Q: A lone cysteine sits on a strand within the site of interest on this target, a transposase from the Bacteroidota/Chlorobiota group, or possibly one domain of it.

The target sequence is: MFPSELMEYFEISKFELLCSLETRKEYWLIEFEEKNELPHGYSSLDYESKGFIGSKLIQDFPLRGKAVYLSINKRRWRHKQTGAIIKRDFTFIADGSKFTKELSDFLKDRG

The starting nanobody is: DVQLVESGGGLVQPGGSLRLSCAASESIVSIDLMAWYRQGPGEQRELVAVIFSDNLKLYADSVKGRFTISRDNAKNMVYLLMSNLRPEDTAVYYCNRQRSSPWGQGTQVTVSS

How should I read each trial?

A: Structures and outcomes alike are computed rather than measured, so real binding may differ. Each trial is compared with the parent, the best design so far. Numbering runs sequentially along each chain, not by an antibody scheme, and every swap is in the binder.

Q: In CDR1, D32 makes a salt bridge with target K56 and a hydrogen bond to the backbone of target L57. In CDR3, the backbone of Q98 bonds to target S55. Tell me what D to Y at position 32 plus Q to N at position 98 does to affinity.

A: It lowers predicted affinity sharply, and no reliable pose emerges. Tyrosine removes a charge and adds bulk, while asparagine shortens a side chain. Either could be responsible.

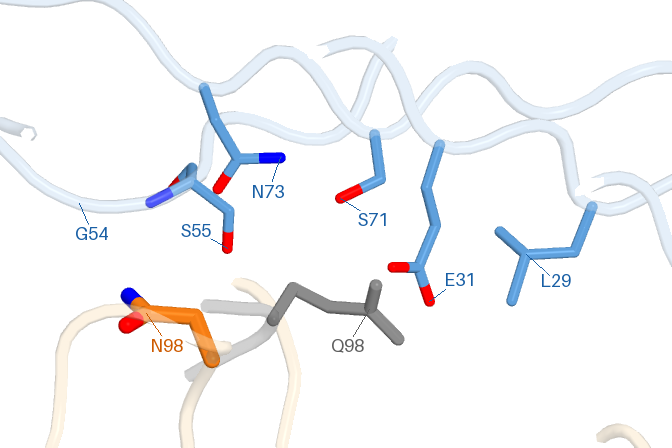
Q to N at position 98, with the old side chain gray, the new one orange, and target residues including E31, S55 and N73 blue. Only one of the repeated predictions is pictured each time, with dashes for its possible hydrogen bonds; the text counts only contacts that most of the models share.

Q: S100 in CDR3 only grazes target F52. I'm planning to introduce S to W at position 100, with D to R at position 32. What happens to binding?

A: Predicted binding decreases, and the binder's placement is uncertain. Arginine may be repelled by target K56, or tryptophan may be too large; this trial cannot separate the two.

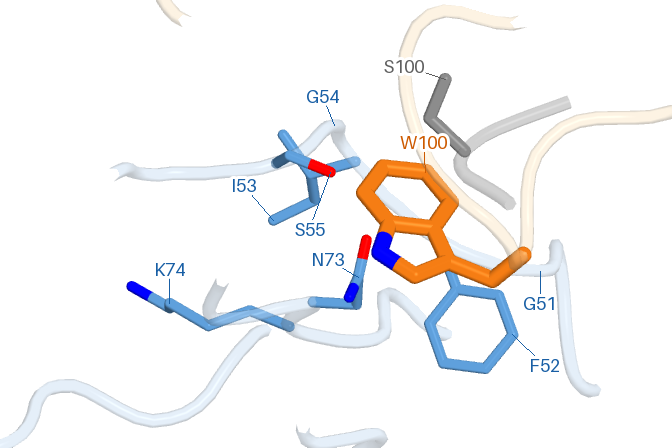
S to W at position 100, overlaid on the parent's pose, with target F52, S55 and N73.

Q: R99 in CDR3 forms a salt bridge with target E33. Is binding gained or reduced with R to Q at position 99?

A: Greatly reduced, in the prediction, with no dependable pose. Glutamine cannot keep the salt bridge, though that alone does not show that the position needs a charge.

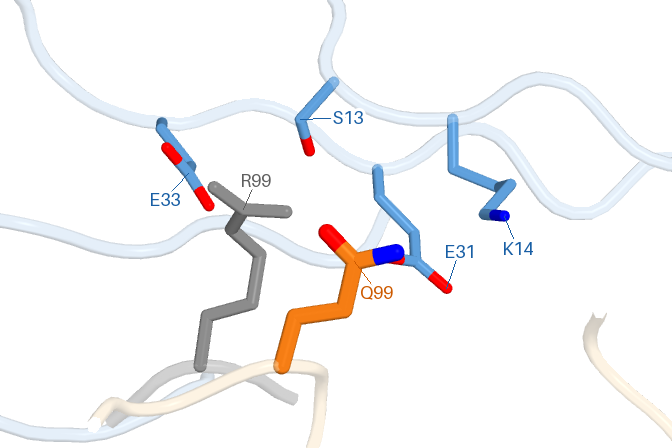
R to Q at position 99, with target S13, K14, E31 and E33.

Q: L33 in CDR1 rests against target L29. Is the variant with L to F at position 33 worse at binding than the parent?

A: Yes, it is predicted to be worse, and its contacts are unresolved. Both residues are hydrophobic, so shape is the likely problem: a rigid ring may not fit where leucine does.

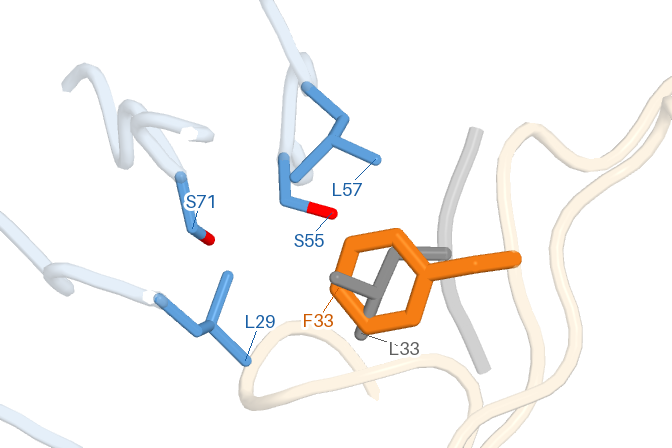
L to F at position 33, with target L29, L57 and S71.

Q: Take D to F at position 32 alone, replacing the aspartate that meets target K56 and L57. Does the binder attach better than before?

A: No, it is expected to attach far less well, and it finds no convincing pose. Phenylalanine's side chain can neither pair with lysine nor accept the backbone hydrogen bond, which suggests that aspartate's compact, polar group matters here.

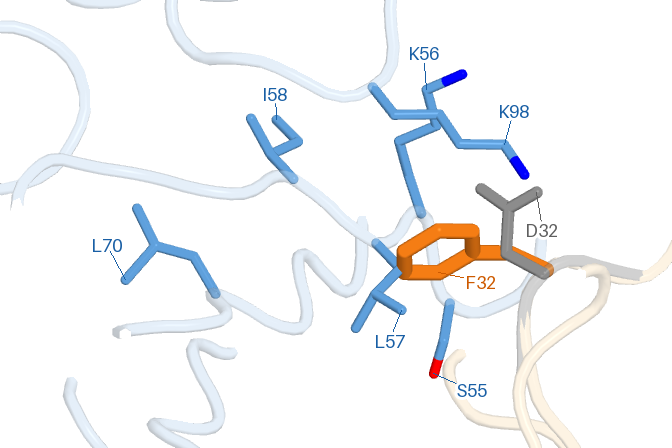
D to F at position 32, overlaid on the parent's pose, with target K56, L57 and I58.

Q: S53 in CDR2 just brushes target K98, and R99 still pairs with target E33. Tell me what S to A at position 53 plus R to H at position 99 does to affinity.

A: It raises predicted affinity, and both swaps pass into the new parent. A53 has no consistent target contact, while H99 trades the salt bridge for a hydrogen bond from its backbone to target E31. CDR3 may sit better against that strand, but neither swap can be credited alone.

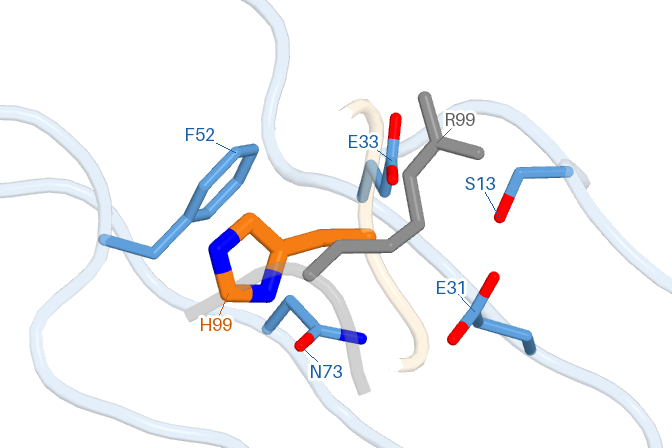
R to H at position 99, with target E31, E33 and N73.

Q: V50 in CDR2 nestles against target L18 and L29. I'm planning V to Y at position 50. What happens to binding?

A: Computed binding decreases steeply, leaving no trustworthy pose. Valine is small and nonpolar, and the space beside those leucines probably cannot take a large ring with a hydroxyl.

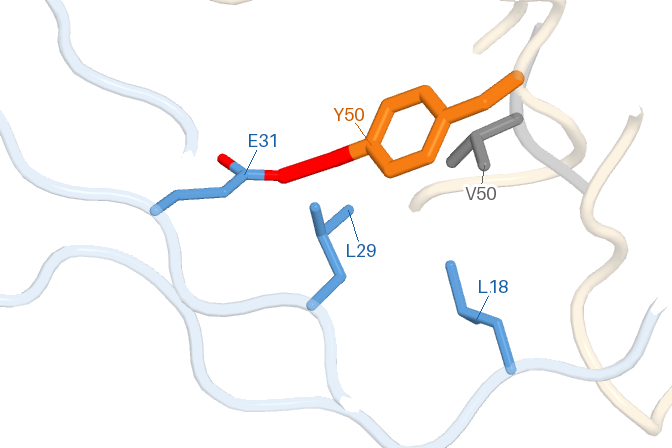
V to Y at position 50, with target L18, L29 and E31.

Q: K57 in CDR2 skims target C19 and S20, and Q98 now leans on target N73. Is binding gained or reduced with K to Y at position 57 plus Q to W at position 98?

A: Reduced by a wide margin, as modelled, and the complex is poorly defined. Either aromatic side chain might crowd the interface, but their effects cannot be told apart.

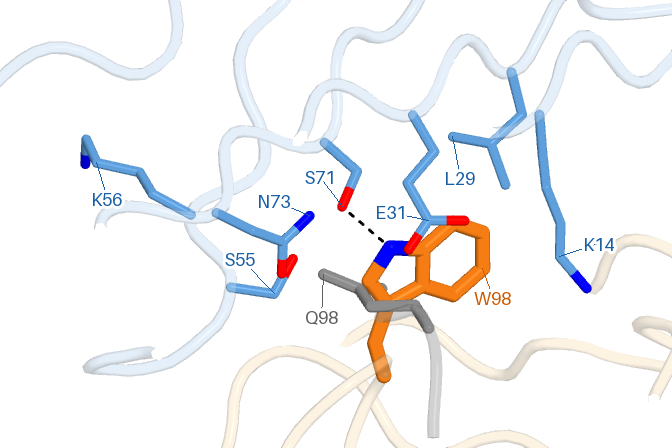
Q to W at position 98, with target E31, S55 and N73.

Q: H99 has that backbone bond to target E31. Is the variant with H to Q at position 99 worse at binding than the parent?

A: Yes, it is predicted to be much worse, with no settled pose. Glutamine has now fared badly here in two parents. It could in principle make the same backbone bond, so the contacts do not explain the loss.

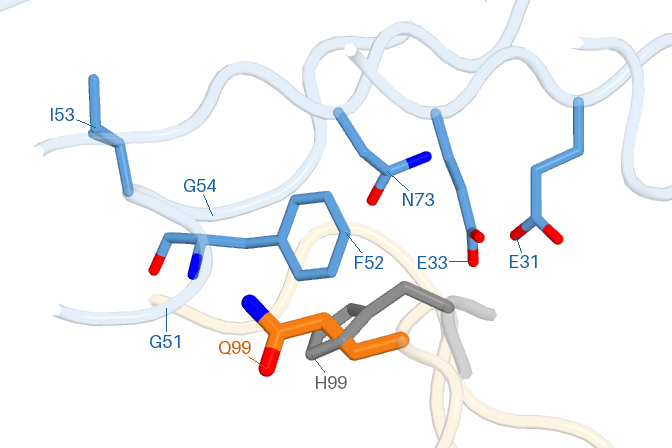
H to Q at position 99, overlaid on the parent's pose, with target E31, E33 and F52.

Q: L58 in CDR2 lies against target L18, C19, S20 and Y27. After L to Y at position 58, does the binder attach better?

A: No, the prediction has it attaching far less well, and cannot place it reliably. With neighbours that close around the leucine, a longer, flatter tyrosine probably lacks room.

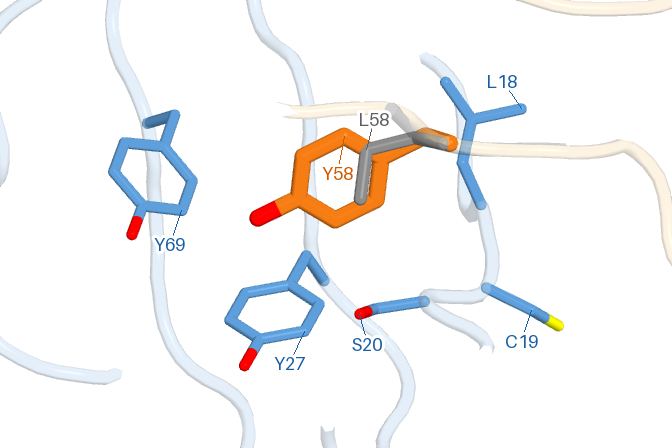
L to Y at position 58, overlaid on the parent's pose, with target L18, C19, S20 and Y27.

Q: Back at H99 and its bond to target E31, tell me what H to N at position 99 does to affinity.

A: It lowers expected affinity greatly, and no clear pose results. Asparagine can sometimes mimic histidine's hydrogen bonding, yet both amide side chains do poorly here. The reason remains unclear.

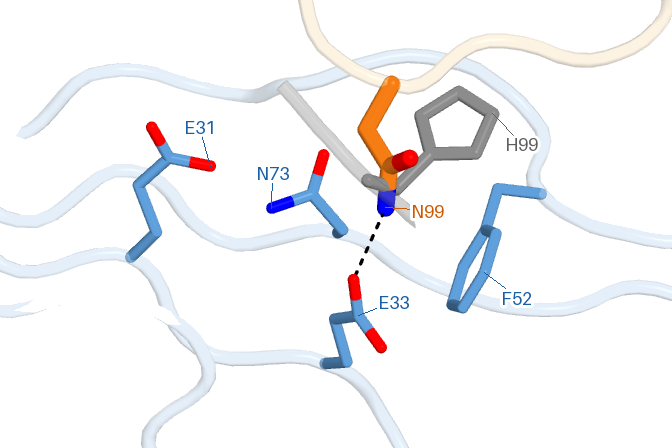
H to N at position 99, with target E31, E33, F52 and N73.

Q: Q98 rests on target N73. I'm planning Q to L at position 98. What happens to binding?

A: Modelled binding decreases. L98 lies against target E31 instead, and H99 gains a hydrogen bond to target E33 but loses its backbone bond to target E31. Farther off, binder L33 loses contact with target L29, and binder V50 with target L18. A nonpolar residue in these polar surroundings seems to shift the binder and loosen its hydrophobic contacts.

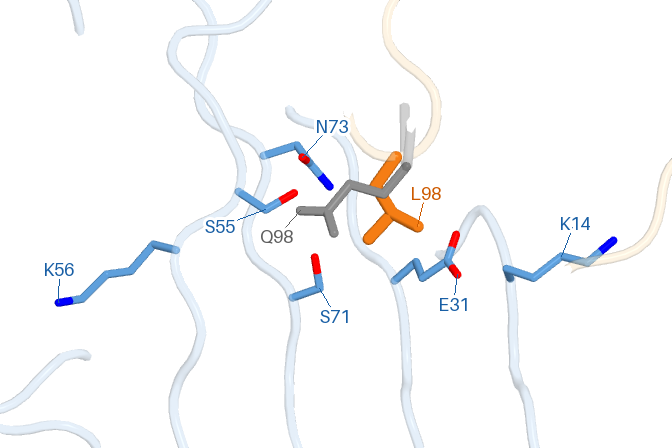
Q to L at position 98, with target E31, S55 and N73.

Q: The binder's own F52, in CDR2, touches target L57. Is binding gained or reduced with F to W at position 52?

A: Heavily reduced, according to the prediction, with no credible pose. Tryptophan keeps the aromatic character, so its larger double ring is the likely obstacle.

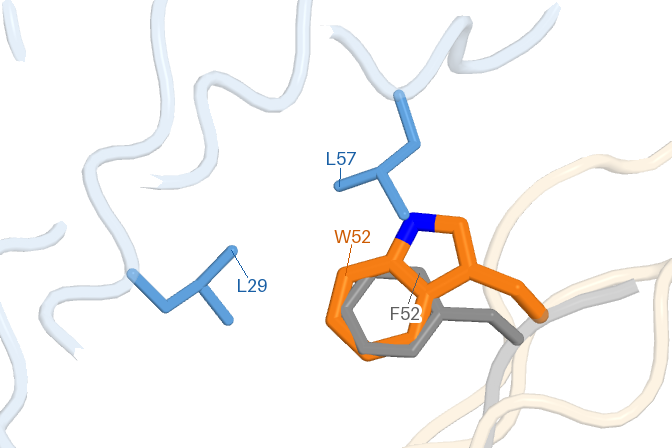
F to W at position 52, with target L29 and L57.

Q: The parent still has H99, bonded through its backbone to target E31. Is the variant with H to S at position 99 worse at binding?

A: No, it is predicted to be better, and it becomes the parent. S99 keeps the backbone bond and adds a side-chain hydrogen bond to the same glutamate. A hydroxyl close to the backbone plausibly has a reach and geometry that the longer amides lack.

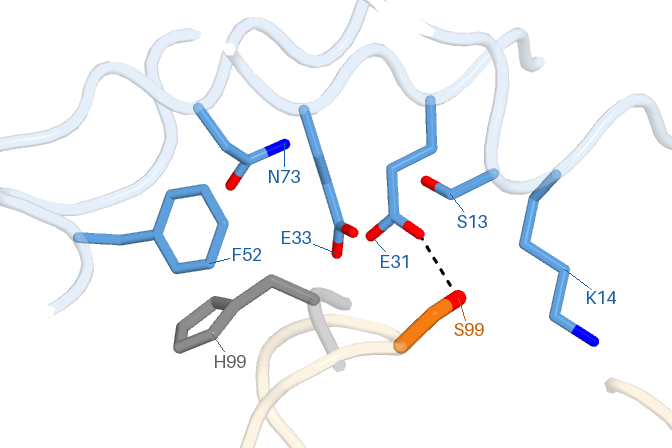
H to S at position 99, with target K14, E31 and E33.

Q: In this parent, binder F52 contacts target L57 and Y69. After F to I at position 52, does the binder attach better?

A: No, it is expected to attach about as before, so the parent keeps phenylalanine. I52 meets the same target residues. This patch apparently needs a hydrophobic side chain of moderate size, with or without a ring.

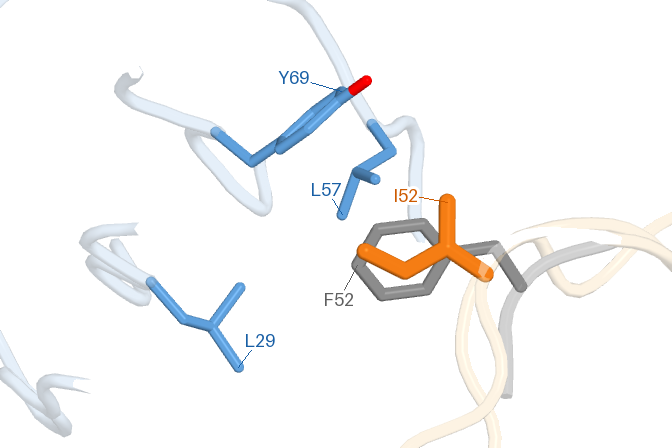
F to I at position 52, with target L29, L57 and Y69.

Q: L56 in CDR2 sits against target Y69. Tell me what L to F at position 56 does to affinity.

A: It raises predicted affinity, and the swap is kept. F56 lies against target S20, T23 and Y27 instead of Y69, while binder L58 loses its contact with target C19. The broader ring probably covers this meeting of strands and loop well enough to outweigh those losses.

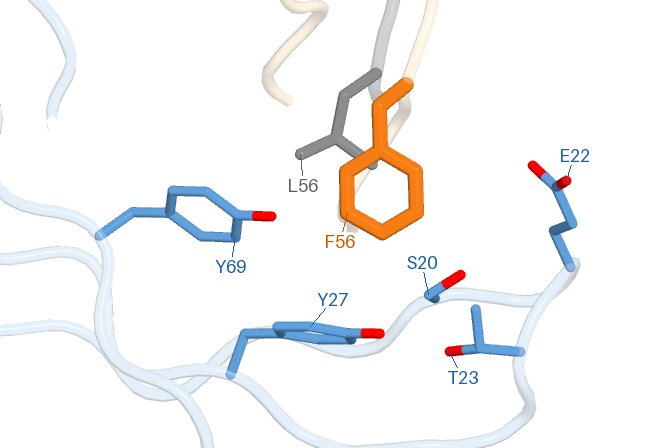
L to F at position 56, with target S20, T23, Y27 and Y69.

Q: Which design comes out best overall?

A: The one carrying S to A at position 53, L to F at position 56 and, by way of histidine, R to S at position 99. It is predicted to bind far better than the start, with moderate confidence in the modelled interface.

Its sequence is: DVQLVESGGGLVQPGGSLRLSCAASESIVSIDLMAWYRQGPGEQRELVAVIFADNFKLYADSVKGRFTISRDNAKNMVYLLMSNLRPEDTAVYYCNRQSSSPWGQGTQVTVSS

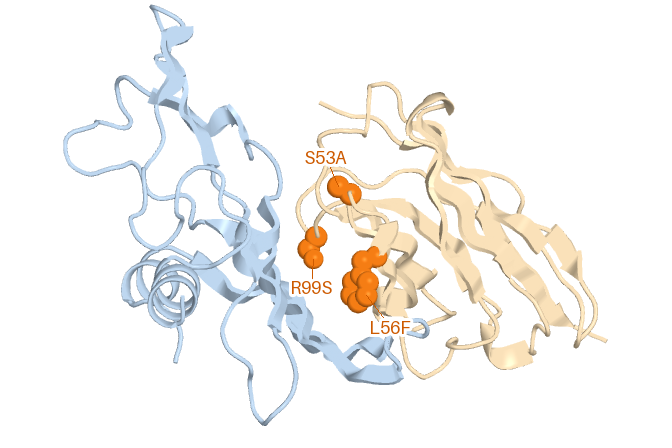
The whole final complex, with the target pale blue, the binder pale orange and the side chains that differ from the start as orange spheres.

Q: What does this target want from a binder?

A: The predictions favor a closely fitted hydrophobic centre. Binder L33, V50 and L58 cover the patch around target L18, Y27 and L29, and each does better than the aromatic tried in its place. Position 52 takes phenylalanine or isoleucine against target L57 and Y69, while position 56 benefits from phenylalanine. Alongside, binder Y59 bonds backbone to backbone with target C19, and framework Y37, L47 and K64 add contacts, though no trial tests these.

At the polar contacts, the predictions favor aspartate at 32, bonded to the backbone of target L57, glutamine at 98 and serine at 99. In the best design, binder Q98, S99 and S100 meet target E31 and E33 through hydrogen bonds, with no salt bridge to either. They argue against aromatic bulk at 32, 33, 50 and 58, tryptophan at 52, leucine at 98, and glutamine or asparagine at 99.